The target is the Type I restriction enzyme R protein N-terminal domain-containing protein from Saprospirales, with the sequence: MEINIDLLRYKDQLRVKRQADKRLIFDRIRKKWLVLQPEEMVRQLILEYLLQERGYNSNRISMERGLKVNTLDRRFDLLVYDKEVKPYLLIECKAPQVKISQAVFEQVSWYNSSLQVPYLMVTNGRENYCCWMDYEAKSYRFLDAVPDPG

The starting binder is a nanobody, numbered sequentially along its chain: QVQLQESGGGLVQPGGSLRLSCAASGDTSRISISGWYRQAPGHQRELVAVKFRLGPGEYTESVKGRFTISRDNARKMVYLQMNSLKPEDTAVYYCNAVVIVPRGGRGTPYDYWGQGTQVTVSS

Here is the predicted structure of the unmutated complex.
Amino acid sequence: MEINIDLLRYKDQLRVKRQADKRLIFDRIRKKWLVLQPEEMVRQLILEYLLQERGYNSNRISMERGLKVNTLDRRFDLLVYDKEVKPYLLIECKAPQVKISQAVFEQVSWYNSSLQVPYLMVTNGRENYCCWMDYEAKSYRFLDAVPDPG
Amino acid sequence: QVQLQESGGGLVQPGGSLRLSCAASGDTSRISISGWYRQAPGHQRELVAVKFRLGPGEYTESVKGRFTISRDNARKMVYLQMNSLKPEDTAVYYCNAVVIVPRGGRGTPYDYWGQGTQVTVSS
Repeated sequence: MEINIDLLRYKDQLRVKRQADKRLIFDRIRKKWLVLQPEEMVRQLILEYLLQERGYNSNRISMERGLKVNTLDRRFDLLVYDKEVKPYLLIECKAPQVKISQAVFEQVSWYNSSLQVPYLMVTNGRENYCCWMDYEAKSYRFLDAVPDPG
Repeated sequence: QVQLQESGGGLVQPGGSLRLSCAASGDTSRISISGWYRQAPGHQRELVAVKFRLGPGEYTESVKGRFTISRDNARKMVYLQMNSLKPEDTAVYYCNAVVIVPRGGRGTPYDYWGQGTQVTVSS
């Protein structure tokens, strides 16, 4: 149901600097500096968790990828691909103050209807939920761990 | 089971307004997502608007600022307010409901559709 991840153990892996009156954080996938906001910190911490703890390949991760879904423009926080370069794990990140609810999963599942990514995750940095989508059986279930790399 | 019935379509002049209604019956408490789609002759059915349990409605680009989707759970109704109508809005409009149901930590998403209501914007 809920997955316990100590994301703060990866805090020292983050590259942060001050420029003018702003704090910036480095995104090592997109190779650029971003304004450090709470949601961005969650996004970068989950990235480091995937790379450092779960053995995911940075070459198979897209950050804030824009796609068209049912003619709507959508941006997904992380989209992870498997070894065959097929969408594998979709992750939505929220700021720590945003409570994760069933409604959030319903929204992510709807956006995923045309992408058919088998694993969906939602995190606010404190609460973590992951769901497996079985498109053959037209069913889904919540997991007790983030899946291994595809 | 969920059944959907659209109403409120008709003939309107360019610049006019219509309000479409979608009445839901059956096991409606499980409806997660509501939507409106449209299909013009010779075209594929396309999304017009979608409404999630929380947050504002989302719209295809061609109707932004003119159409508003709303959901009244107490009355089991979904509405599409269509303003500033144009001839290219002429289509059959379909109500859509999606059920996402956890079942012992599992769920089965289902799509339900109404039979459609004709909207014609005269030139």

All structures and binding effects described here are computed predictions rather than measurements.

The first candidate carries E58G/G107A, and it is predicted to impair binding severely. In the starting design, E58 in CDR2 lies against target Y111 and hydrogen bonds to it, while G107 in CDR3 forms a backbone hydrogen bond with target Y140. The candidate has no reliably modeled placement on the target. Removing the glutamate side chain or crowding the paired backbones with a methyl group could each be responsible.

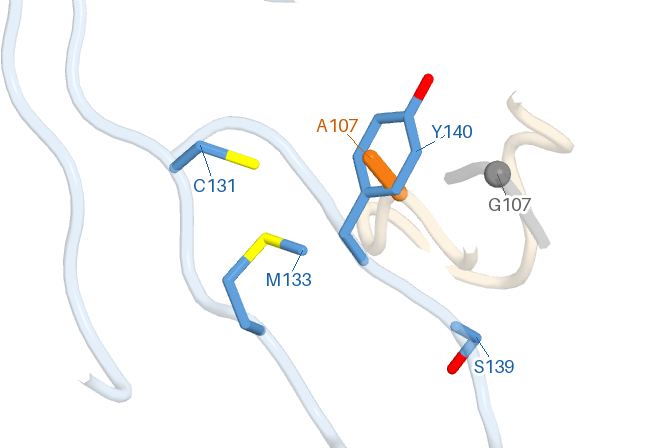
G107A is shown on the starting design's pose near target M133, S139 and Y140, with the old residue in gray, the new one in orange and the target in blue. Here and below, any dashes link polar atoms that lie close in one sampled model; only those that persist from model to model count as bonds in the text.

Against the starting design, still the current lead, S32N/F52Y is predicted to give a far poorer binder. Binder S32 in CDR1 hydrogen bonds to target E106, and F52 in CDR2 rests against target Q107, W110 and Y111. Both swaps are chemically modest, yet no dependable complex emerges, which suggests that at least one site has little room for a larger polar group.

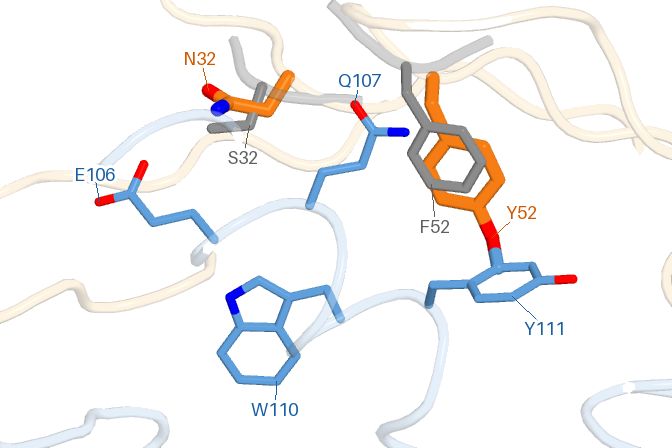
S32N and F52Y are shown with target E106, Q107, W110 and Y111.

With F52L/V101S, modeled binding gets much worse. The binder's position becomes uncertain, so only the old contacts can be read. Binder V101 has no steady target partner, which makes position 52 the likelier cause: leucine is hydrophobic but offers no flat ring to target W110 and Y111.

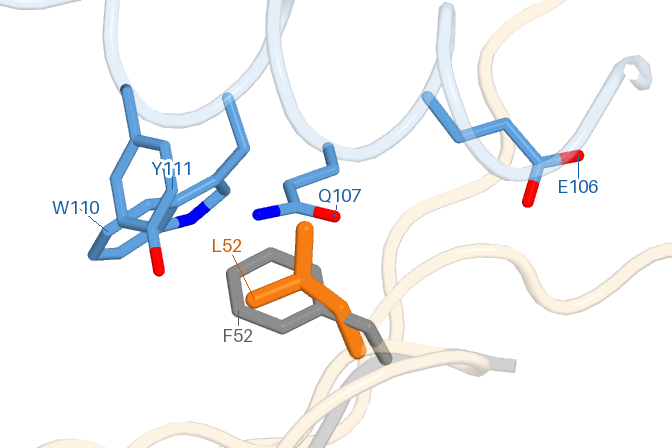
F52L is shown among target E106, Q107, W110 and Y111.

When S32Y/F52H is put into the binder, predicted affinity falls sharply. A bulky ring replaces the serine beside target E106, and a smaller, more polar ring replaces the phenylalanine beside target W110 and Y111. Either could disturb the fit, and no reliable bound structure is available to distinguish them.

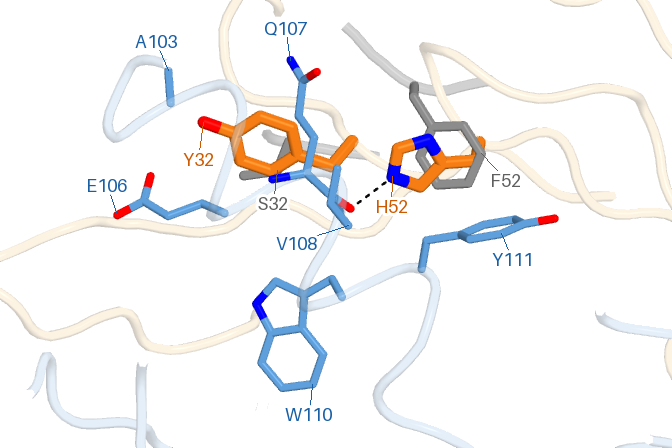
S32Y and F52H are shown near target E106, Q107, W110 and Y111.

The next candidate, F52L/R53K, appears in the model to weaken binding greatly. In the current lead, R53 touches target A103 and forms a salt bridge with target E106. Lysine preserves the charge, but the binder again finds no settled position. The shared F52L swap points toward the missing ring, although it is never tested alone.

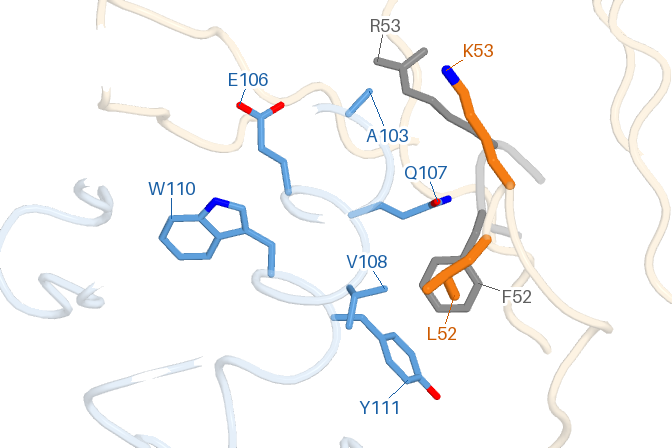
F52L and R53K are shown with target A103, E106, W110 and Y111.

Compared with the current lead, P109F is predicted to make a far better binder. The CDR3 proline only grazes target K138, whereas phenylalanine lies against target S109, M133, S139 and Y140 and forms a backbone hydrogen bond with K138. The ring plausibly covers nonpolar surface beyond proline's reach, and the swap also supplies a backbone NH that proline lacks. Although binder R106 loses its packing against target Y140, this candidate becomes the current lead.

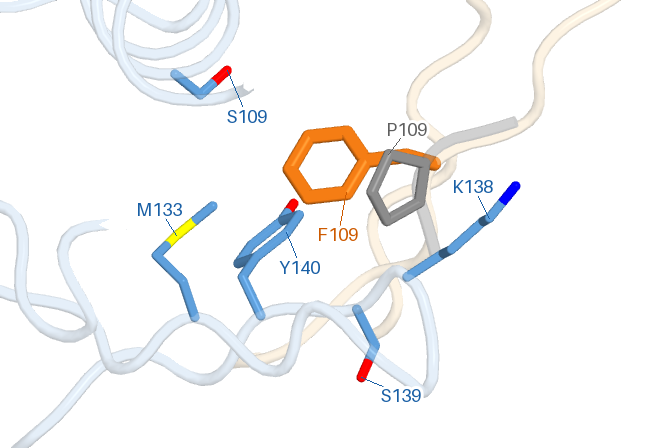
P109F is shown with target S109, M133, K138, S139 and Y140.

For T108D, computed binding stays about where it was. Threonine and aspartate alike only brush target K138, S139 and Y140. The new negative charge forms no salt bridge with the nearby lysine, and the swap is not kept.

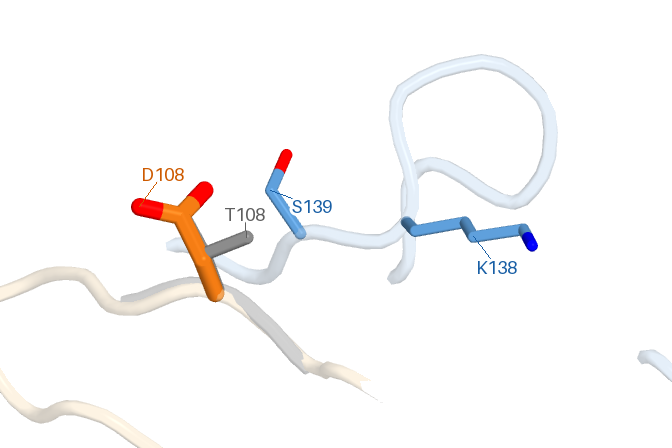
T108D is shown beside target K138 and S139.

Introducing S32F/P102L lowers expected affinity substantially. Binder F32 still touches target E106 but has no hydroxyl to bond with it, and L102 makes only glancing contact with target Q102, Y140 and F142. Elsewhere, framework L47 loses its packing with target N70 and W110, as does binder F109 with target M133. These scattered losses suggest a shift in how the whole binder sits.

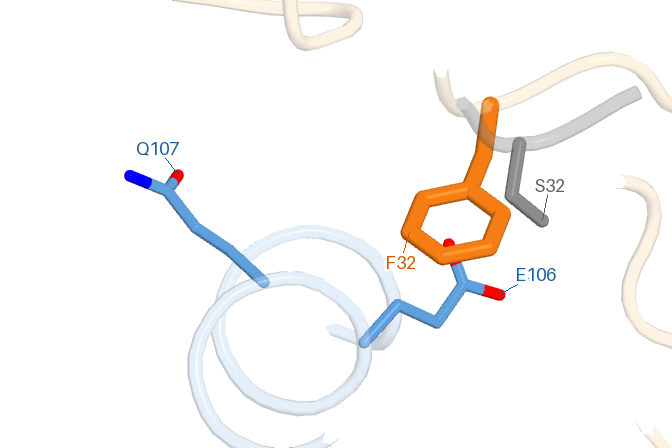
S32F is shown beside target E106 and Q107.

Modeling S32Y/R53L indicates severely impaired binding. Binder Y32 only skims target A103 and E106, and L53 has no lasting contact. Target E106 thus loses both its hydrogen bond from the serine and its salt bridge from the arginine, a likely reason for the large penalty.

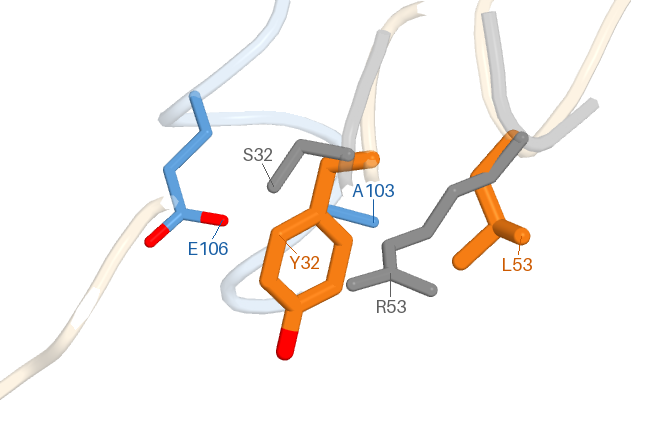
S32Y and R53L are shown with target A103 and E106.

Against the current lead, S32Y alone is predicted to give a poorer binder. Tyrosine lies against target E106 without making serine's hydrogen bond, presumably because its hydroxyl sits too far from the backbone. The penalty is smaller than for S32Y/R53L, which implies that binder R53 makes a contribution of its own.

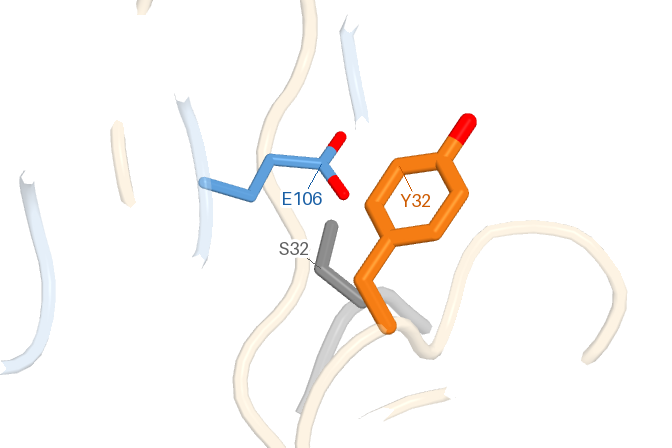
S32Y is shown beside target E106.

With G105Y/Y110S, predicted binding gets better. Binder Y105 retains the backbone hydrogen bond to target F142 and adds packing against target M1 and R141, whose long side chains suit an aromatic face. Binder position 110 has no steady contact before or after. Binder F109 also changes partners, gaining target Y135 and losing S109 and Y140. The new tyrosine offers the more direct explanation, but neither swap is isolated, and both pass into the current lead.

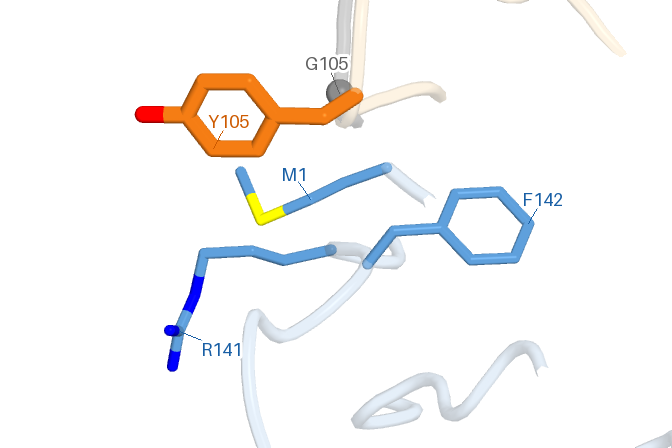
G105Y is shown with target M1, R141 and F142.

When R30S is introduced, computed affinity roughly holds. Neither residue at this CDR1 position engages the target steadily, which is consistent with the charge mattering little here. The current lead keeps its arginine.

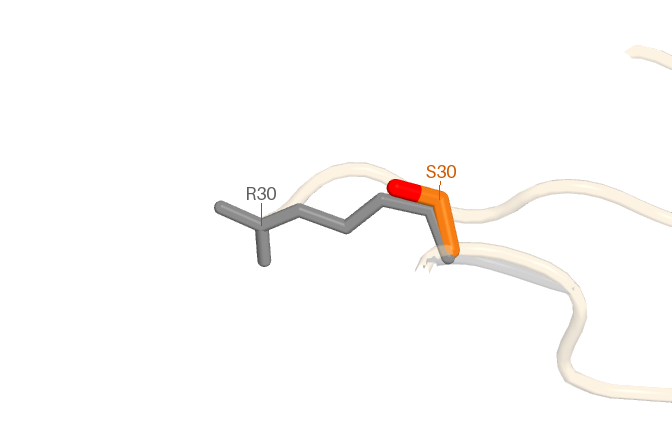
R30S is shown with no target residue near enough to be drawn.

The candidate Y105G/F109R is modeled as binding much more weakly. The backbone hydrogen bonds to target F142 and K138 survive, but glycine gives up the packing against target M1 and R141, and arginine loses that against target M133, Y135, K138 and S139. Added packing between binder R53 and target E106 does not compensate. The two rings together therefore seem to supply much that backbone pairing cannot, and a positive charge may also be unwelcome beside target K138.

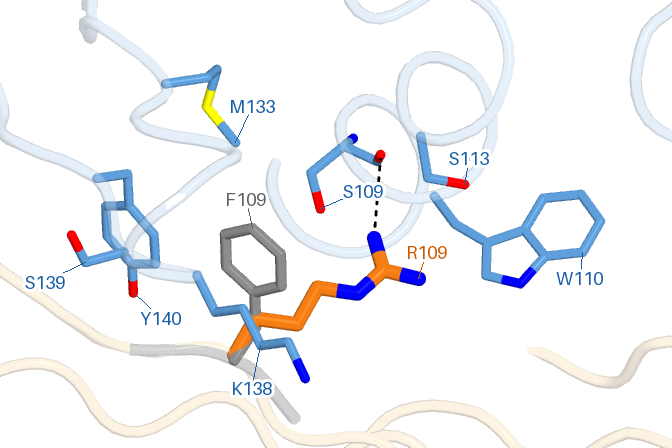
F109R is shown near target S109, M133, K138, S139 and Y140.

Relative to the current lead, F52Q/P102F is expected to be a far poorer binder. Glutamine puts a flexible polar group where the ring meets target Q107, W110 and Y111. Binder P102 touches target Q102 and Y140 only lightly, but its rigidity may help shape CDR3. With no trustworthy placement of the candidate, the cause remains unresolved.

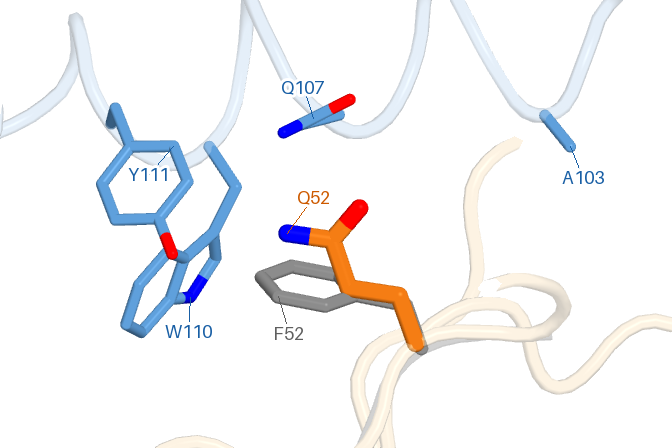
F52Q is shown with target A103, Q107, W110 and Y111.

For I100F/V101R, modeled binding improves. Binder F100 keeps isoleucine's contacts with target E106 and Y140 and also reaches target F105 and S109, so the larger ring appears to fill more of the space between helix and strand. Binder R101, like the valine before it, only grazes target Y140. The contacts favor I100F as the explanation, though the swaps are tested only together, and both are carried forward.

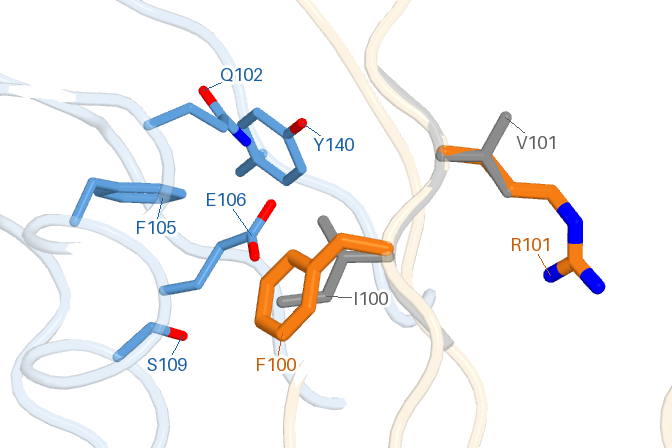
I100F and V101R are shown with target Q102, F105, E106, S109 and Y140.

The best design overall combines I100F/V101R/G105Y/P109F/Y110S. It has a confidently modeled interface and is predicted to bind far better than the starting nanobody.

Its sequence is: QVQLQESGGGLVQPGGSLRLSCAASGDTSRISISGWYRQAPGHQRELVAVKFRLGPGEYTESVKGRFTISRDNARKMVYLQMNSLKPEDTAVYYCNAVVFRPRGYRGTFSDYWGQGTQVTVSS

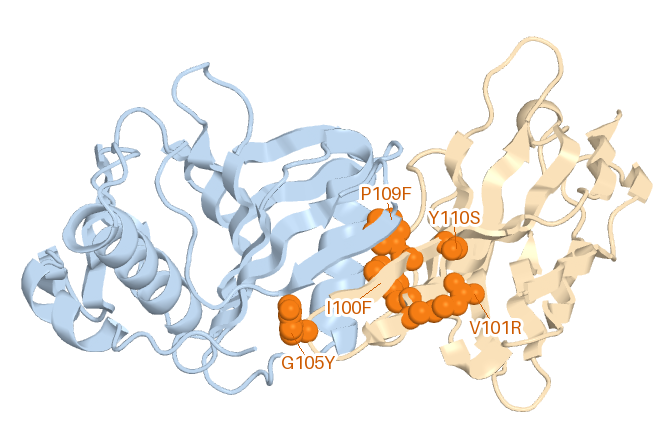
The final complex is shown with the target in pale blue, the binder in pale orange and the side chains that differ from the start as orange spheres.

For this target, the predictions favor a CDR3 that combines backbone pairing with aromatic packing. Binder positions 105, 107 and 109 hydrogen bond to the backbone of target F142, Y140 and K138, respectively. Phenylalanine at binder position 109, against target M133 and Y135, is the best supported gain. Tyrosine at 105 and phenylalanine at 100 extend the packing, although each arrives with a second swap.

Along the target helix, the predictions favor a small hydrogen-bonding serine at binder position 32 facing target E106, with arginine nearby at 53, although the final model shows that arginine touching target A103 without the earlier salt bridge. Binder I33, L47, V50 and F52 provide hydrophobic cover for target W110, while binder E58 and T60 hydrogen bond to target Y111 and T71. The changes to avoid are bulky rings at binder position 32, removal of the rings at 105 and 109, the E58G/G107A pair, and replacement of F52, which accompanies a large predicted loss in every pairing tried. Swaps at the peripheral binder positions, R30S and T108D, are predicted to make little difference.